A phenylalanine on a loop of the target, an Antitoxin SocA-like Panacea domain-containing protein, lies in the middle of the site that this 64-residue minibinder covers. All structures here are computer models, and every effect on binding is predicted from them rather than measured.

The target sequence is: MARIFEVAKYITERTGEVSAMKLQKLMYYAQAWSLVWEEEPLFPEDFQAWANGPVIPTLYARHRGMFKVSSSLFDDADSESLTQAERGNVDKVLAFYGDKTAQWLSNLTHQENPWLEARQGLPVGASSEAIIPQAALHEYYSSL

The starting binder is: MALLYRMIKTLFYMEKKGLKGTKEYKELVKAALERADAVFKAKGIKSGTIEEDDIDDIFYHLFQ

The predicted pose of the binder on its target:
């Protein structure tokens, strides 16, 4: 089972039903802050710098065609695979970002260097599959 | 799609003017949620349970 689905299961167990786009943003910040706090990614899957924000394509494939998702979308995954440290870090991310709308989180990511730099040279709104490097996440979010 | 867009833009304007909580605002929210559910069905999108607090995210999903 891909690591992203274990993390998505954990997040949705705590948020309840949530918009699919908000789930993508919560996953993004969970990864970003894991890189800052643990010097390790929470999951190996990469975000791409899509026009509307960072997206994990394999997670998108799971929720395409849905406005909202719940933990039942990830019933094939085991959230208990997360360590105590990983759960604690995700809980901190949810405490800070979890009550924000997908639009609020999208506006934030559009102002931050990792997404901006991955889109450098593209017209506004252009499609892109450019990878947001983990190193860019670590560098930027460590500086906050 | 055009009607729902205008409904939600009107809700954003009313909120900016401090009209959130008026009867008029709540009636428009109810109408917008009903229209949003119909739009999701027409597009083959599974909406889940949609509520007033989802309006920003609905707008983002359909129009951004």
């Amino acid at each position: 089972m891909a690591r992203i689905f274990e993390v998505a299961k954990y997040i949705t167990e705590r948020t309840g039903e949530v918009s699919a786009m908000k789930l993508q943003k919560l996953m993004y910040y969970a990864q970003a802050w894991s890189l800052v706090w643990e010097e390790e990614p929470l999951f190996p899957e990469d975000f791409q710098a899509w026009a509307n924000g960072p997206v994990i394509p394999t997670l998108y494939a799971r929720h395409r065609g849905m406005f909202k998702v719940s933990s039942s979308l990830f019933d094939d995954a085991d959230s208990e695979s997360l360590t105590q440290a990983e759960r604690g870090n995700v809980d901190k991310v949810l405490a800070f970002y979890g009550d924000k709308t997908a639009q609020w989180l999208s506006n934030l990511t559009h102002q931050e260097n990792p997404w901006l730099e991955a889109r450098q040279g593209l017209p506004v709104g252009a499609s892109s599959e450019a990878i947001i490097p983990q190193a860019a996440l670590h560098e930027y979010y460590s500086s906050l | 799609m055009a009607l729902l867009y205008r409904m939600i833009k009107t809700l954003f304007y009313m909120e900016k003017k401090g009209l959130k909580g008026t009867k008029e605002y709540k009636e428009l929210v109810k109408a917008a949620l009903e229209r949003a559910d119909a739009v999701f069905k027409a597009k083959g999108i599974k909406s889940g349970t949609i509520e007033e607090d989802d309006i920003d995210d609905i707008f983002y999903h359909l129009f951004q």

That phenylalanine is target F67. Around it sit binder F40 from helix 2, I50 from the following loop, and D54, D57, I58 and H61 from helix 3. The binder loop also pairs its backbone with target G65 and F67. Each variant is made from the best design so far, the parent, and compared with it.

The first variant combines F40H, D54K and D56L. Binder F40 and D54 rest against target F67, D54 forms a salt bridge with target K68, and D56 grazes target Q103. The modelled interaction gets much weaker, and the binder cannot be placed reliably. A lysine facing K68 could repel it, though the other mutations may share the blame.

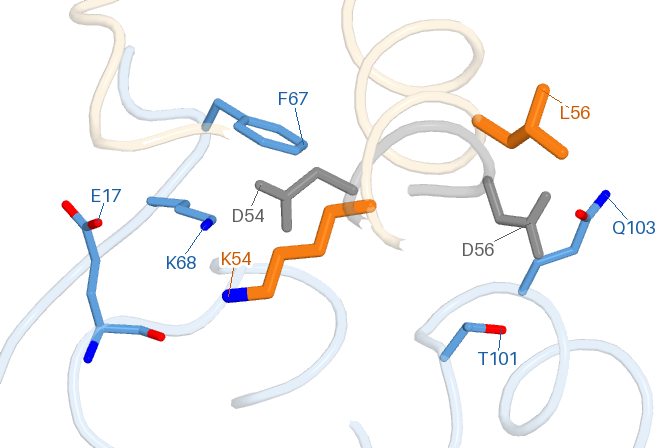
D54K and D56L, laid onto the parent's pose near target E17, F67, K68, T101 and Q103, with old side chains gray, new ones orange and target residues blue. Each close-up shows one of several predicted models, with close polar atoms joined by dashes; the text counts only contacts that most of the models share.

Next come S47W, I58M and Q64T. Binder S47, in the loop, skims target F67 and K68, I58 leans on F67, and the terminal Q64 just reaches target N52. The modelled interface deteriorates sharply. With no trustworthy pose, there are no contacts to explain why.

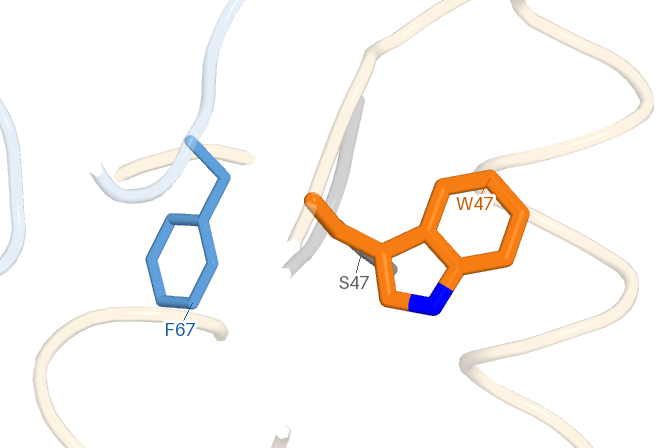
S47W beside target F67.

D57F and H61Y alter helix 3, where D57 hydrogen-bonds to target S19 and touches F67 and A102, and H61 lies against F67. This variant is expected to be a weaker binder. Y61 still meets F67, and F57 adds target M21 but loses the hydrogen bond, one plausible cost.

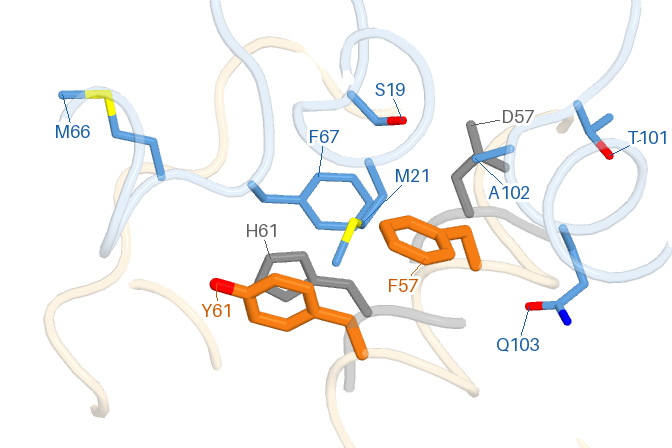
D57F and H61Y among target S19, M21, F67 and A102.

H61F alone replaces the same histidine on target F67. The modelled interaction gets stronger, and this becomes the parent. F61 reaches target M21 and M66 as well as F67, so its nonpolar ring probably suits this greasy patch better than histidine does.

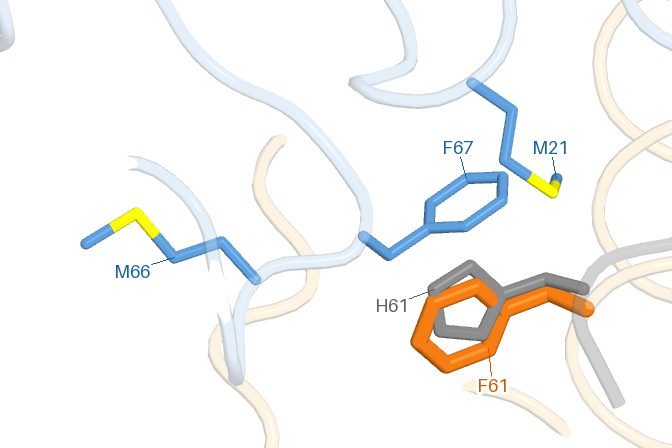
H61F with target M21, M66 and F67.

I50L and D57E then change a loop residue resting on target F67 and the aspartate that now bonds to both target S19 and the A102 backbone. The modelled interface improves, and both are carried forward. L50 stays on F67. E57 keeps S19 and gains M21 but drops the backbone bond, while binder F61 loses touch with both methionines. This mixed exchange does not reveal which mutation helps.

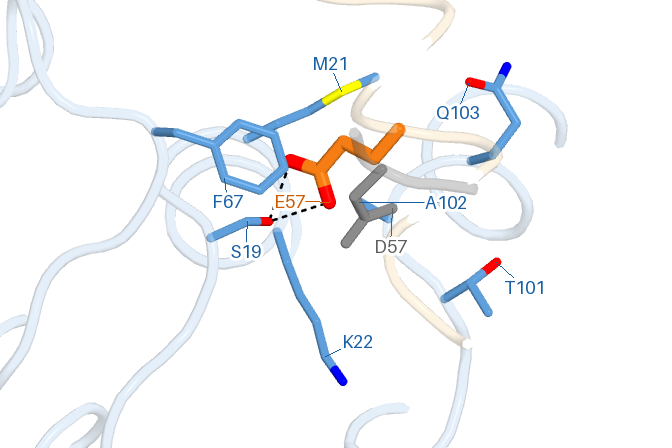
D57E near target S19, M21, F67 and A102.

Further along helix 3, I58V shortens a side chain on target F67, and Y60H replaces the tyrosine against target N52. Predicted binding is about the same, so the parent stays. V58 still reaches F67, and H60 adds a hydrogen bond to N52 with no net benefit.

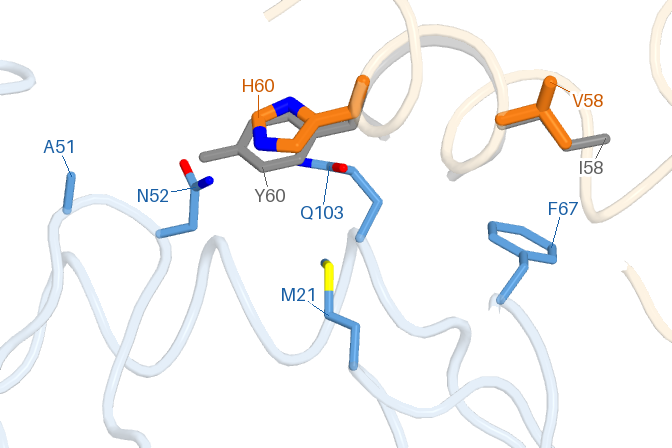
Y60H and I58V with target M21, N52, F67 and Q103.

K46E is paired with Y60M. Binder K46 lies along target M66 and makes the backbone bonds to G65 and F67, while Y60 sits on target N52. The modelled interaction holds level, and neither mutation is kept. E46 retains those bonds, which probably explains why reversing the charge is tolerated, and M60 only brushes target N52 and Q103.

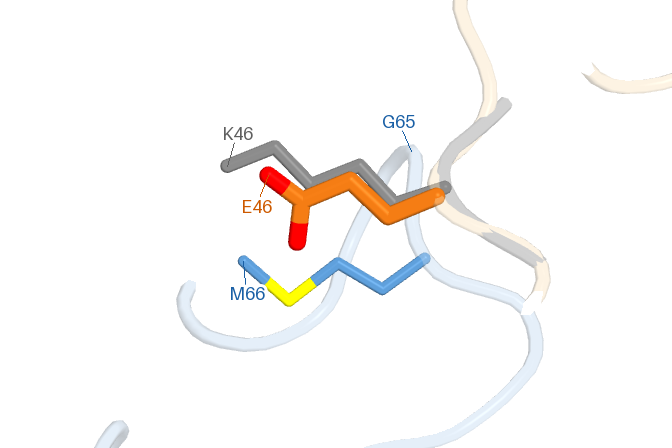
K46E alongside target G65 and M66.

F40W enlarges the helix 2 ring on target F67, and D56S trims a residue in glancing contact with target Q103. The result is expected to be a much weaker binder. Both new residues keep the same neighbours, so the contacts offer no explanation, although tryptophan might crowd the binder's own packing.

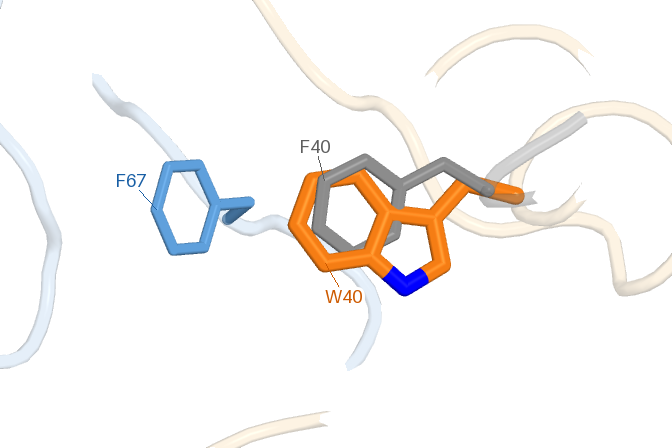
F40W next to target F67.

In the loop, I45N and T49E replace an isoleucine on target M66 and a threonine whose backbone bonds to target E17 and K68. The modelled interface deteriorates badly. E49 preserves those bonds, whereas N45 leaves M66 and scarcely reaches G65, making lost hydrophobic contact the likelier cause.

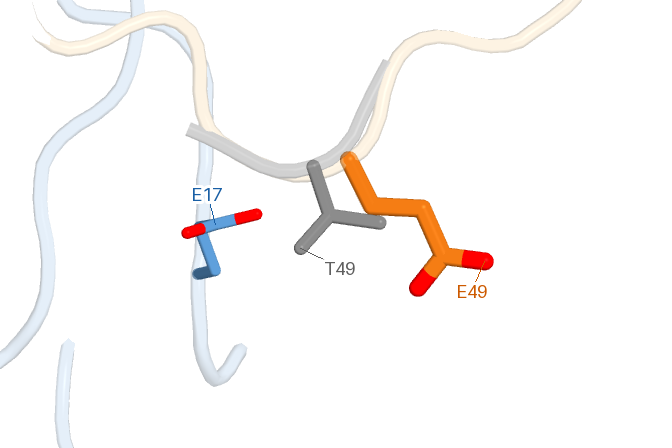
T49E near target E17.

D53G, Y60L and F61P all fall in helix 3, where D53 grazes target T101, Y60 meets N52 and F61 meets F67. The modelled interaction gets far weaker. L60 shifts to target Q103, and neither G53 nor P61 holds a contact. Glycine and proline both tend to destabilize helices, which may compound the loss of the ring.

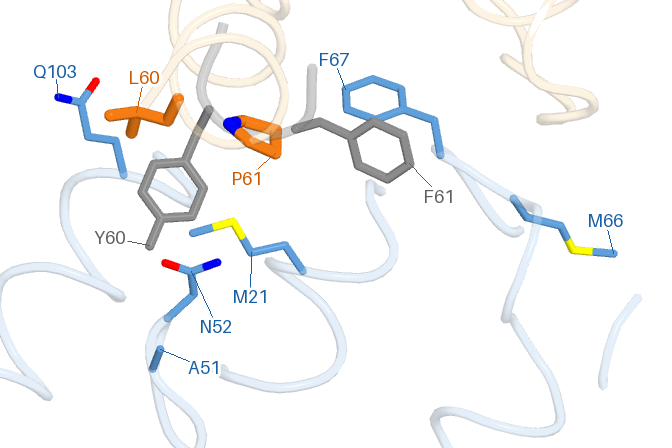
Y60L and F61P with target M21, N52, M66, F67 and Q103.

Y60M now appears alone, removing the tyrosine from target N52. The modelled interface is essentially unchanged, and the parent stands. Methionine again only skims target N52 and Q103, suggesting that the tyrosine contributes little.

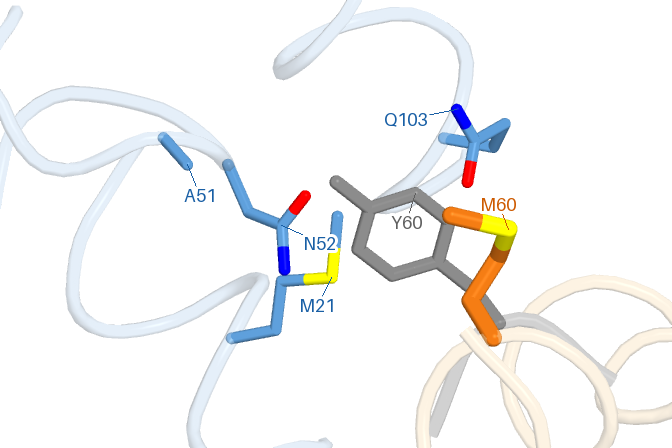
Y60M near target M21, A51, N52 and Q103.

I45S puts a small polar residue in place of the isoleucine on target M66. The expected result is a far weaker binder. S45 bonds to the target G65 backbone and binder F61 regains M66, but binder K46 loses both its G65 bond and its M66 contact. The isoleucine's bulk seems to hold the loop in register.

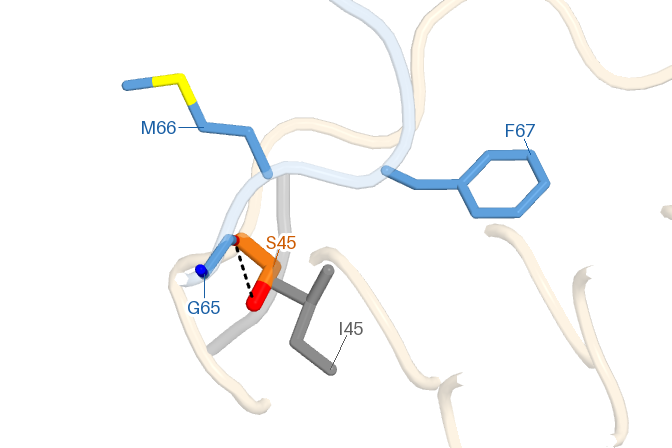
I45S with target G65, M66 and F67.

F40V and Q64T change the ring on target F67 and a terminal residue with no lasting contact in this parent. The modelled interaction weakens. V40 falls short of F67 and T64 remains free, while binder I45 picks up target G65. The missing ring is the more probable cause.

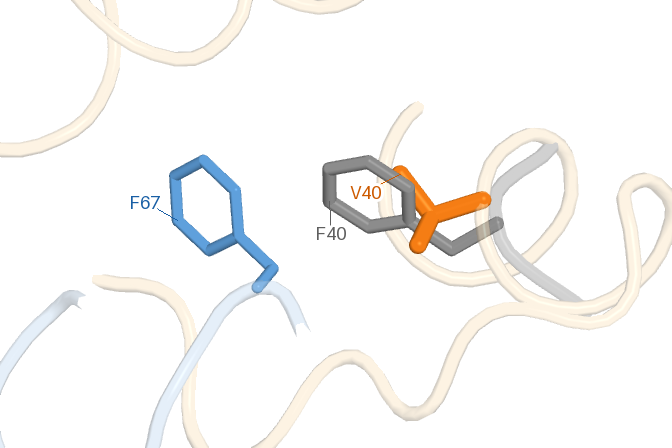
F40V beside target F67.

E51Q, Y60A and Q64N affect a loop glutamate grazing target K68, the tyrosine on target N52 and the free terminus. Predicted binding hardly moves, and none is retained. Q51 still grazes K68, while A60 and N64 make no stable contact, so the tyrosine again looks dispensable.

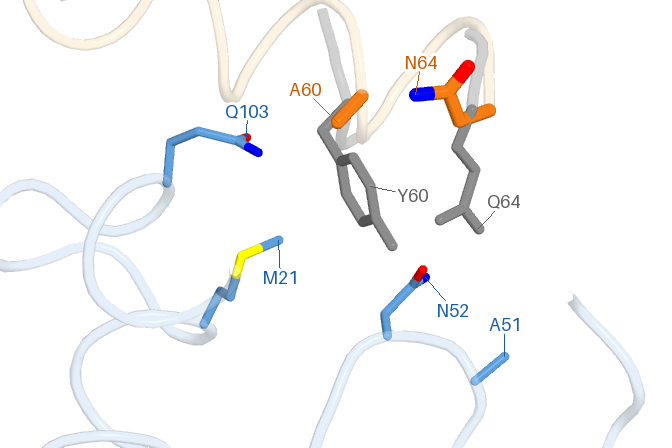
Y60A and Q64N near target M21, A51, N52 and Q103.

T49S removes a methyl group from the loop residue bonded to target E17 and K68. The modelled interaction is comparable, and the parent remains. Serine makes the same bonds, as one might expect when they come from the binder's backbone.

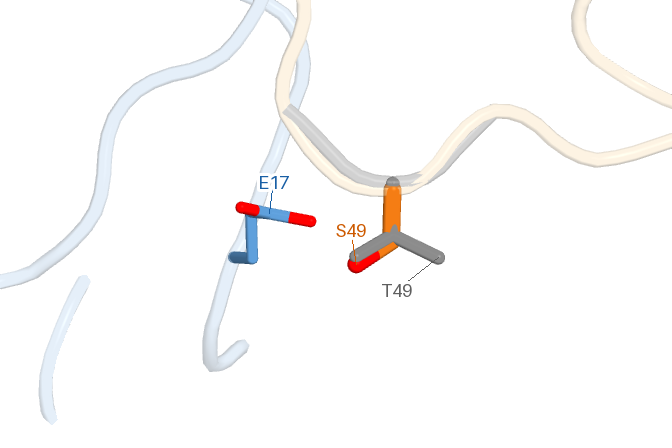
T49S near target E17.

V29A, Y60F and F61E come together. Binder V29, in helix 2, has no regular target partner, while Y60 touches N52 and F61 touches F67. The modelled interface is about as good as the parent's, which is kept. E61 still lies against F67, F60 touches N52 and Q103, and binder I45 gains F67. Those additions may compensate, but evidently position 61 need not always be aromatic.

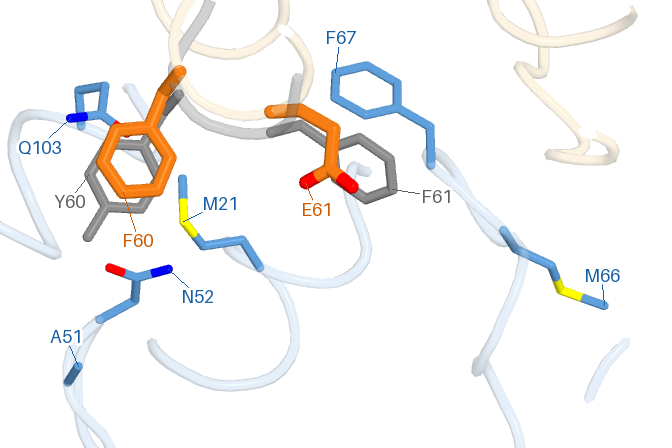
Y60F and F61E among target M21, N52, M66, F67 and Q103.

G48Y, L50E and E57H replace a loop glycine skimming target E17 and K68, the leucine on F67 and the glutamate bonded to S19. The modelled interaction becomes much weaker. The binder adopts a different pose, with Y48 on target P123 and A126, and H57 against W50 and S127 and bonded to E129. E50 holds no contact. Together the mutations probably spoil the fit around F67.

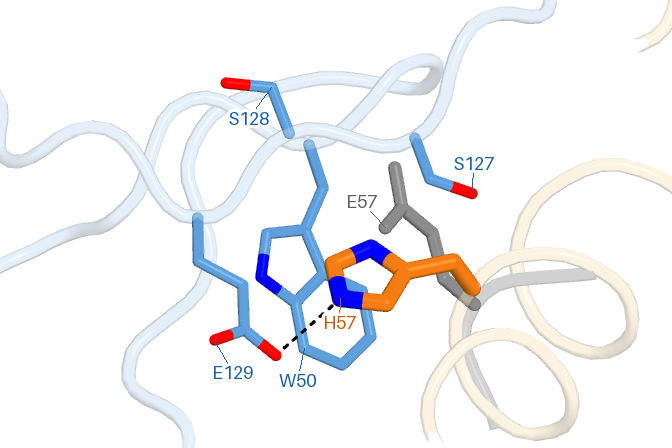
E57H, with the parent laid onto the new pose, near target W50, S127, S128 and E129.

K46E and Y60M return, this time with E57D. In the parent, K46 pairs with the target backbone, Y60 rests on target N52, and E57 bonds to target S19. This variant is expected to be a stronger binder and becomes the parent. E46 keeps the pairing, D57 recovers the bond to the A102 backbone, and M60 settles among target M21, N52, A102, Q103 and S106. Binder I45 gains F67, D54 packs against K68, and D56 bonds to T101. Since K46E with Y60M was neutral, aspartate makes the difference in this setting, perhaps because its shorter side chain lets helix 3 sit closer.

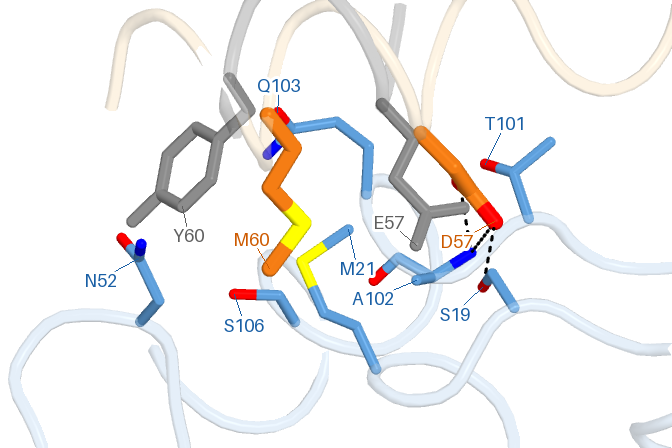
E57D and Y60M with target S19, M21, N52, A102, Q103 and S106.

F40V, D54T and D57H each alter a neighbour of target F67, with D54 also bridging to K68 and D57 bonding to S19 and A102. The modelled interface deteriorates severely, leaving no dependable pose. Losing the ring and both carboxylates plausibly removes too much, though their shares cannot be separated.

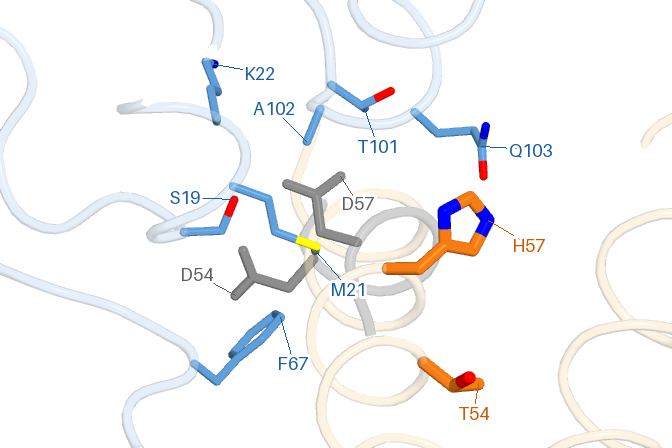
D57H and D54T, laid onto the parent's pose, near target S19, M21, F67 and A102.

The best design carries K46E, I50L, Y60M and H61F, with position 57 back at aspartate, and is expected to be a much stronger binder than the starting design.

Its sequence is: MALLYRMIKTLFYMEKKGLKGTKEYKELVKAALERADAVFKAKGIESGTLEEDDIDDIFMFLFQ

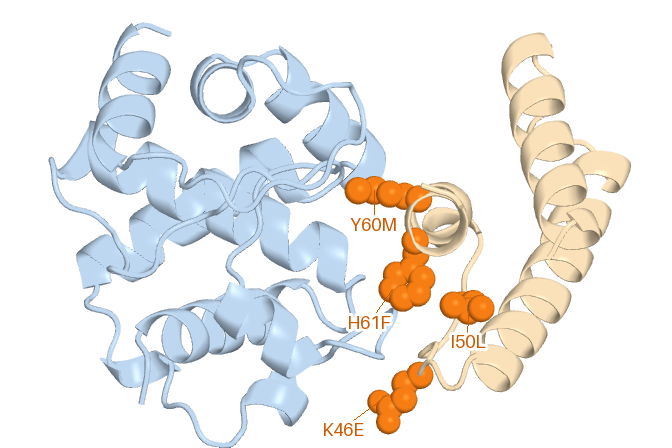
The whole final complex, with the target pale blue, the binder pale orange and side chains that differ from the start as orange spheres.

The predictions favor a binder that surrounds target F67 with nonpolar side chains: phenylalanine at 40, aliphatic residues at 50 and 58, and phenylalanine over histidine at 61, although glutamate passes there in one combination. They also favor isoleucine at binder position 45 against target M66, supporting a loop whose backbone bonds tolerate side-chain changes such as K46E and T49S.

Around that core, the preferred polar contacts are binder D54 with target K68, and binder D57 with target S19 and the A102 backbone. Position 60 is permissive, with methionine fitting closely when 57 is aspartate. The models argue against polar residues at 45 and, less directly because the mutations came in groups, against resizing the ring at 40, removing the acids at 54 and 57, or putting glycine and proline into helix 3.